A serine at the end of a helix, with isoleucines and threonines around it, marks the site that this nanobody covers on an AraC-family transcriptional regulator from Sphingobacteriaceae. All the structures and outcomes here are computed predictions, and none comes from an experiment.

The target sequence is: MLKAAKILEEQMTQKFPGVNALATSVQVSPSKLKRDFKKEHGLTPLEYFRTRQIIYITGMLNGRQKTIKELAMMLGFKKISAFSVWYRKISGTDII

The starting nanobody is: QWQLVESGGGLVQAGGSLRLSCTASGFDIPLATMGWYRQTAGNEREWVAFIRFDDSTKYADSVEGRFTISRDNAKNTVYLQMNSLKPEDTAVYYCAAAAGLRDLPRGPKRWGQGTPVTVSS

Predicted structure:
């Protein structure tokens, strides 16, 4: 499951690859991936992906490396308001 | 494999201070909400404090103003600074982790072995 976690980390600025595609990449069934990934990381593959995205976004804002608008556009949001709602839904925290 | 190892417990007089440490291995602390619980004999573990990915903190009412949770990501370590200790703070203190961004009171997934704290009057 270390390889699957690395794939998710490398793709965190893109769409979630999906459980089936991730399972194929690490040569296990989708059921085995979900079970073993959660056992090892305490999170489903999707939860892990979202956690990495929130940490990345927060780091970029705190380091002043990207604006809220740049991060929203990078992640495919058309409106900053939609991005802010999503950030709060995933993290439980308002974006600055 | 995830491991949490607590240290810093001991015997202290009322009004004194202790600093507990919890070092994590097998995962990065920012991926989890980290916290402390405590337990007296015959009781359920009681939540004490947590710290989230953004360094925001929350405390149980009984310890707010006296205890401070913090972390050092470089050392993969969480701390509990306990000041103005009371005999009621006597317990085994457990470090806990809930993977992801959730609040801890509803379900930590990993526990340390515990470090005993005794506050004498």
């Amino acid at each position: 499951m270390l390889k699957a976690a690395k794939i998710l980390e490398e793709q965190m600025t893109q769409k979630f690859p999906g459980v089936n595609a991730l399972a194929t990449s690490v040569q296990v069934s989708p059921s085995k991936l979900k079970r073993d990934f959660k056992k090892e990381h305490g999170l489903t593959p999707l939860e892990y992906f979202r956690t990495r995205q929130i940490i990345y976004i927060t780091g970029m804002l705190n380091g002043r490396q990207k604006t809220i608008k740049e991060l929203a556009m990078m992640l495919g949001f058309k409106k900053i308001s939609a991005f802010s709602v999503w950030y709060r839904k995933i993290s439980g925290t308002d974006i600055i | 494999q995830w491991q949490l190892v607590e240290s810093g417990g001991g015997l202290v007089q009322a009004g004194g201070s202790l600093r507990l440490s919890c070092t994590a291995s097998g995962f990065d602390i920012p991926l989890a909400t980290m916290g402390w619980y405590r337990q007296t004999a015959g009781n359920e573990r009681e939540w004490v404090a947590f710290i989230r990915f953004d360094d925001s903190t929350k405390y149980a009412d009984s310890v707010e103003g006296r205890f401070t949770i913090s972390r050092d990501n470089a050392k993969n370590t969480v701390y509990l600074q306990m000041n103005s200790l009371k005999p009621e703070d006597t317990a085994v203190y457990y470090c806990a982790a809930a993977a992801g961004l959730r609040d801890l009171p509803r379900g930590p997934k990993r526990w340390g072995q515990g470090t005993p704290v005794t506050v004498s009057s």

Numbering runs sequentially along each chain, with no antibody scheme. The serine is target Ser91, and binder Arg52 hydrogen-bonds to its backbone and to target Thr93. Binder Phe53 and Leu101 both lie against Ser91 and target Ile54, while binder Leu31 and Ala99 cover neighbouring surface.

The first candidate makes Ala99→Ile in CDR3, where the alanine rests on the target's Gly42 and Leu43. Predicted affinity is essentially unchanged, and the start remains the running best. Isoleucine keeps Leu43 but loses Gly42, so the extra bulk seems tolerated beside this target loop without adding anything.

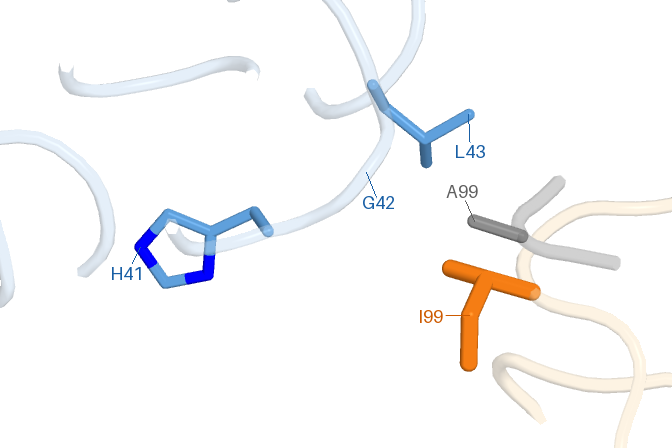
Ala99→Ile beside target His41, Gly42 and Leu43, with the old side chain gray, the new one orange and target residues blue. These views use one predicted model apiece and draw its polar contacts as dashes; the text goes by what most predictions agree on, which may be fewer bonds.

Next door, Gly100→Glu replaces a residue that only grazes target Leu43 and Thr51. Predicted affinity is far lower, and the nanobody can no longer be placed with confidence. There may be no room for a charged side chain, or CDR3 may need a backbone shape that glycine adopts easily.

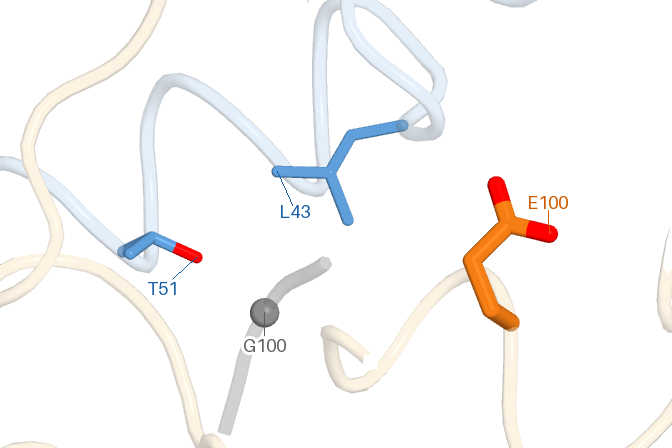
Gly100→Glu laid onto the earlier pose, near target Leu43 and Thr51.

Asp28→Glu and Leu101→Gly come together. The CDR1 aspartate just brushes target Arg52, whereas the CDR3 leucine sits among target Thr51, Ile54, Ile90 and Ser91. The pair gives a much lower predicted affinity and no reliable complex. Removing the leucine's nonpolar packing is the likelier cause, although this candidate cannot separate the mutations.

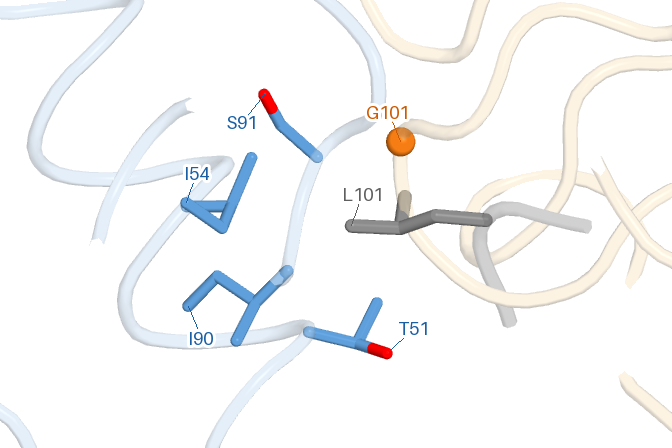
Leu101→Gly with target Thr51, Ile54, Ile90 and Ser91.

In CDR2, Phe53→Met changes the ring that lies against target Ile54, Thr58 and Ser91. Predicted affinity comes out far lower, with no convincing binding mode. Methionine is also hydrophobic, but it is narrow and flexible, which suggests that this surface favors a broad, rigid side chain.

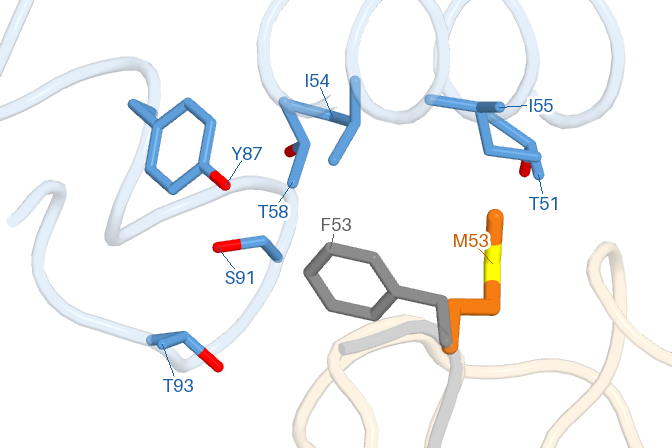
Phe53→Met superimposed on the earlier pose, among target residues including Ile54, Thr58 and Ser91.

Phe53→Ile offers the same target residues a branched side chain in place of the ring. Here too predicted affinity is much lower and the placement uncertain. Isoleucine carries its bulk near the backbone and probably cannot cover what phenylalanine reaches.

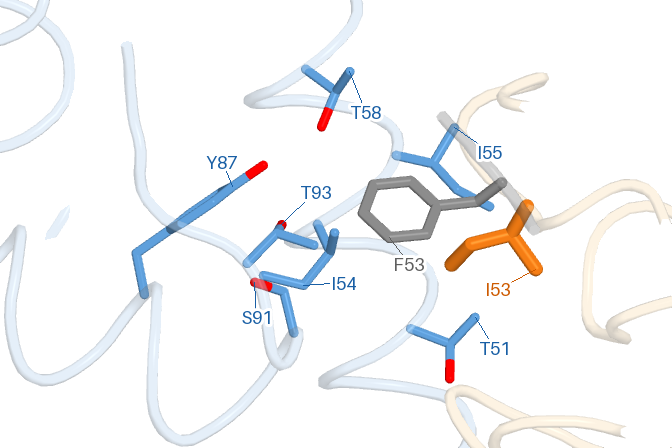
Phe53→Ile with the target surface around Ile54, Thr58 and Ser91.

The next candidate combines Leu31→Tyr in CDR1 with Ala99→Pro in CDR3. The leucine contacts target Arg52 and Ile55, and the alanine target Gly42 and Leu43. Predicted affinity is higher, and both mutations enter the running best. Tyr31 keeps the leucine's partners and adds target Thr51, Pro99 keeps the alanine's, and binder Phe53 now also reaches target Ile55. The larger ring may cover the helix better and proline may stiffen CDR3, but neither can be credited alone.

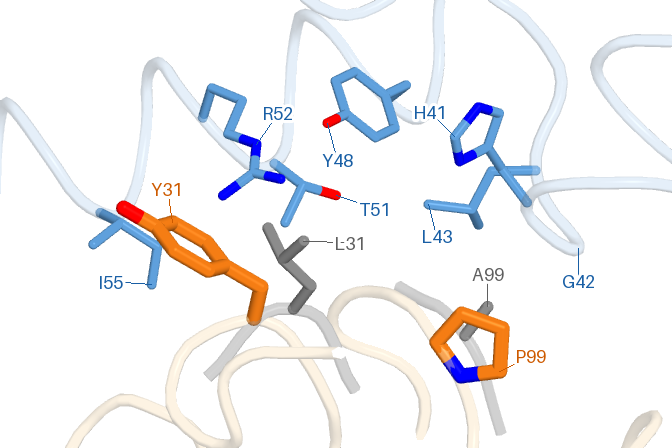
Leu31→Tyr and Ala99→Pro with target residues including Gly42, Leu43, Thr51, Arg52 and Ile55.

On that background, Pro99→Val replaces the proline resting on target Gly42 and Leu43. The result is a far lower predicted affinity, without a dependable pose. Size alone is a poor explanation, since isoleucine is tolerated in the starting design. Perhaps the loop relies on proline's backbone constraint once Tyr31 is present.

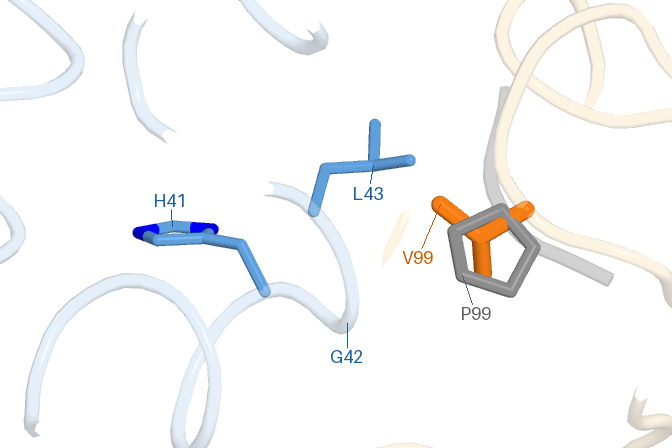
Pro99→Val beside target His41, Gly42 and Leu43.

Pro99→Glu puts an acid where the proline meets that same target loop. Predicted affinity is again much lower, and no clear complex emerges. The mutation gives up the backbone constraint and brings a charge near nonpolar Leu43 of the target, and either could be costly.

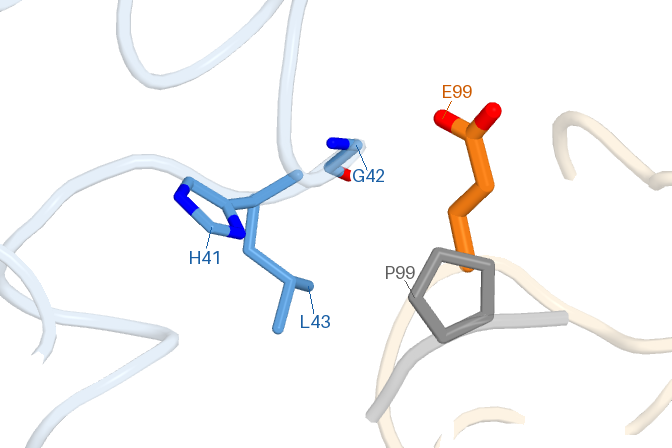
Pro99→Glu overlaid on the earlier pose, beside target His41, Gly42 and Leu43.

With Leu101→Asn, the side chain nestled among target Thr51, Ile54, Ile90 and Ser91 becomes polar at a similar size. This candidate has a far lower predicted affinity and no trustworthy placement. Burying an amide against isoleucines probably costs hydration with little in return, in keeping with the earlier glycine candidate.

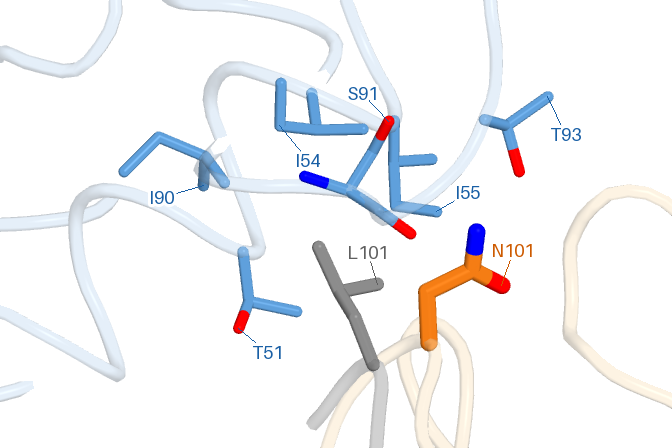
Leu101→Asn laid onto the earlier pose, with target residues including Thr51, Ile54, Ile90 and Ser91.

Asp54→Gly removes a CDR2 side chain at a position that hydrogen-bonds to target Thr93 in the running best. Predicted affinity is lower by a wide margin, and the binding mode becomes uncertain. The bond may help anchor CDR2, though glycine could also loosen the loop that presents binder Phe53.

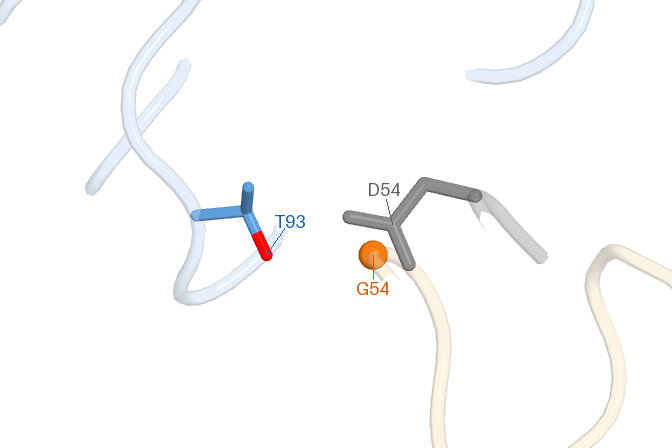
Asp54→Gly next to target Thr93.

Back in CDR1, Tyr31→Asp exchanges the ring lying across target Thr51, Arg52 and Ile55 for a short acid. A much lower predicted affinity follows, with no reliable pose. Aspartate could in principle pair with the arginine, but the position appears to need the nonpolar surface that leucine and tyrosine both supply.

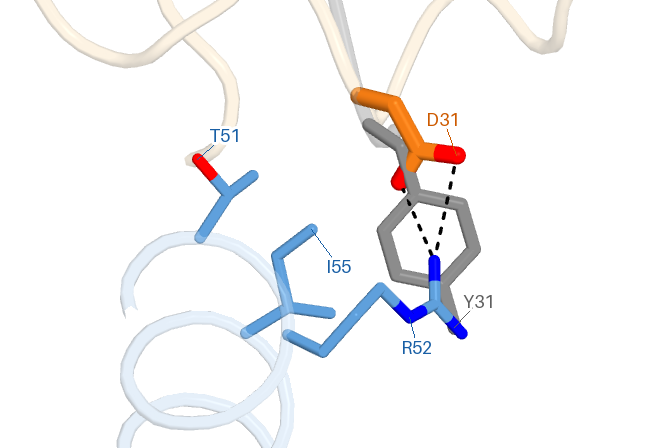
Tyr31→Asp with target Thr51, Arg52 and Ile55.

Arg102→Ile alters a CDR3 residue that only skims target Gly42 and Leu43. Predicted affinity is lower, so the arginine stays. Isoleucine makes no persistent contact with the target, and the loss of so light a touch does not readily explain the result.

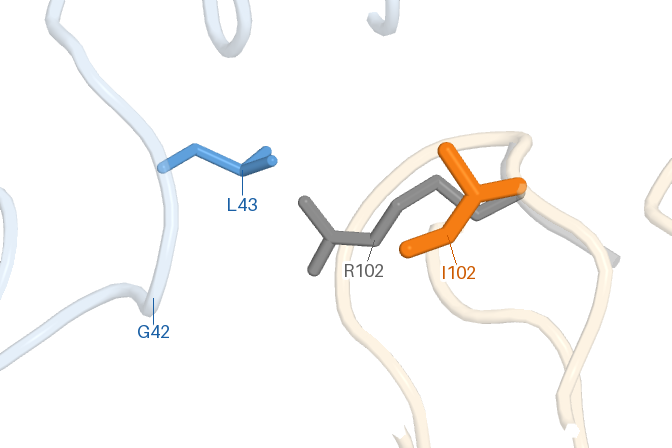
Arg102→Ile near target Gly42 and Leu43.

Phe53→Gly takes away the ring that now contacts target Ile54, Ile55, Thr58 and Ser91. Predicted affinity is far lower, and the complex is poorly defined. Together with methionine and isoleucine, this points to the ring's size and shape as central to the interface.

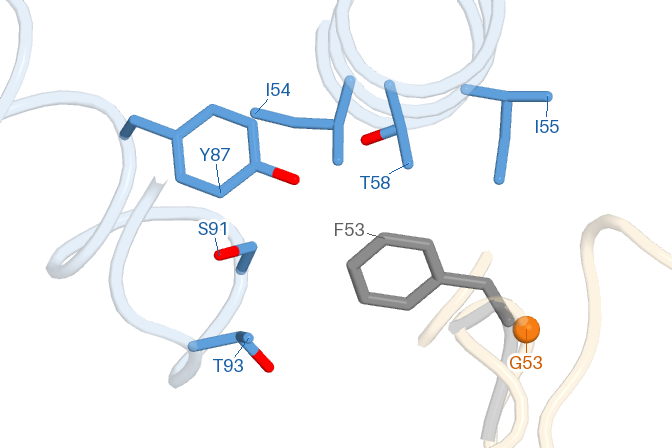
Phe53→Gly superimposed on the earlier pose, with target residues including Ile54, Ile55, Thr58 and Ser91.

Leu101→Ile moves a branch in the side chain that meets target Thr51, Ile54, Ile90 and Ser91. The isomer has a lower predicted affinity, and leucine is kept. Isoleucine holds the other partners but loses Thr51. Nonpolar character seems to preserve the pose, which asparagine does not, while leucine's shape probably completes the fit.

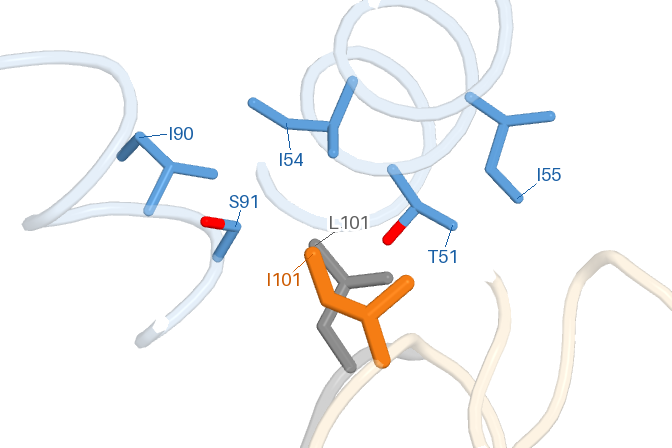
Leu101→Ile among target Thr51, Ile54, Ile55, Ile90 and Ser91.

In CDR1, Pro30→Leu replaces a residue in only glancing contact with target Ile55. Predicted affinity is higher, making this the running best. Leu30 settles against Ile55, while binder Pro99 loses target Gly42 and keeps Leu43. Better coverage of the isoleucine plausibly outweighs that loss.

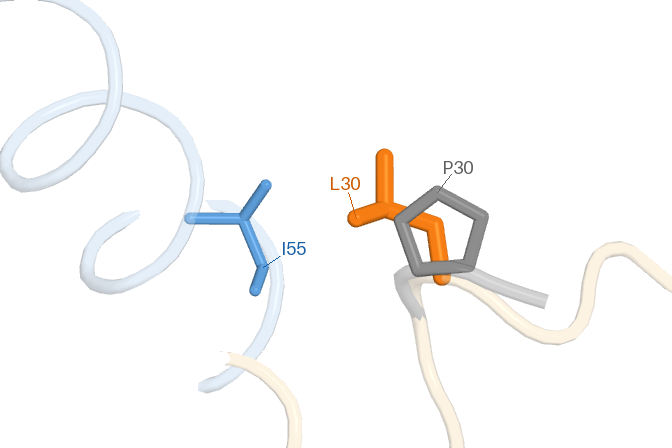
Pro30→Leu beside target Ile55.

Arg106→Asp reverses the charge of a CDR3 residue that has no lasting contact with the target. It gives a higher predicted affinity and is carried forward. Asp106 makes no steady contact either, but binder Arg110 gains a hydrogen bond to the backbone of target His41. The effect is presumably indirect, through loop shape or overall charge, and the contacts do not settle which.

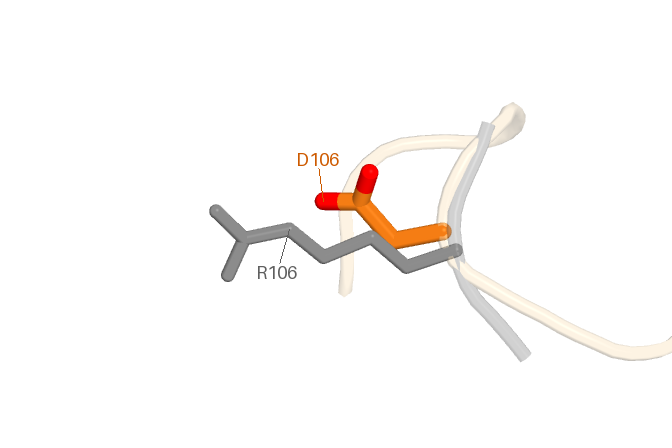
Arg106→Asp, with no target residue close enough to be drawn.

The best design overall carries Pro30→Leu, Leu31→Tyr, Ala99→Pro and Arg106→Asp. Its predicted affinity is far higher than that of the start, and its interface is modelled with confidence.

Its sequence is: QWQLVESGGGLVQAGGSLRLSCTASGFDILYATMGWYRQTAGNEREWVAFIRFDDSTKYADSVEGRFTISRDNAKNTVYLQMNSLKPEDTAVYYCAAAPGLRDLPDGPKRWGQGTPVTVSS

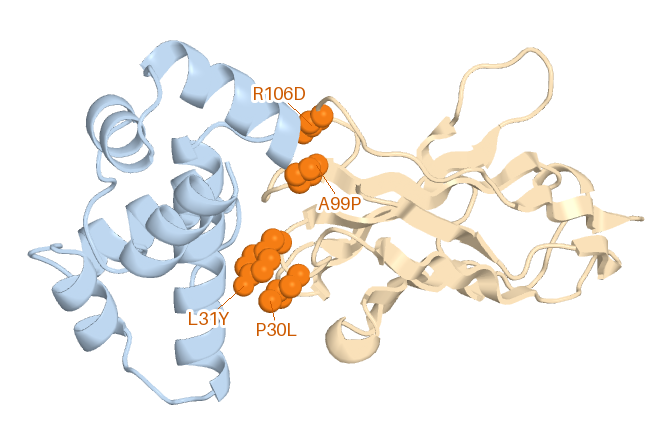
The whole final complex, with the target pale blue, the binder pale orange and the side chains that differ from the start as orange spheres.

Against this target, the predictions favor closely fitted nonpolar side chains on the helical surface around Ile54, Ile55, Ile90 and Ser91. Binder Phe53 and Leu101 carry that core, and even hydrophobic substitutes fall short. In CDR1 they favor leucine at 30 and a large side chain at 31, best seen as tyrosine accompanied by proline at 99 in CDR3.

Around the core, the favored design keeps hydrogen bonds from binder Arg52 and Asp54 to target Thr93, and from binder Arg52 and Arg110 to the target's backbone. It also has glycine at 100, arginine at 102 and aspartate at 106. The predictions argue against acids at 31, 99 or 100, valine in place of Pro99, a polar residue at 101, and trimming Phe53, Asp54 or probably Leu101 to glycine.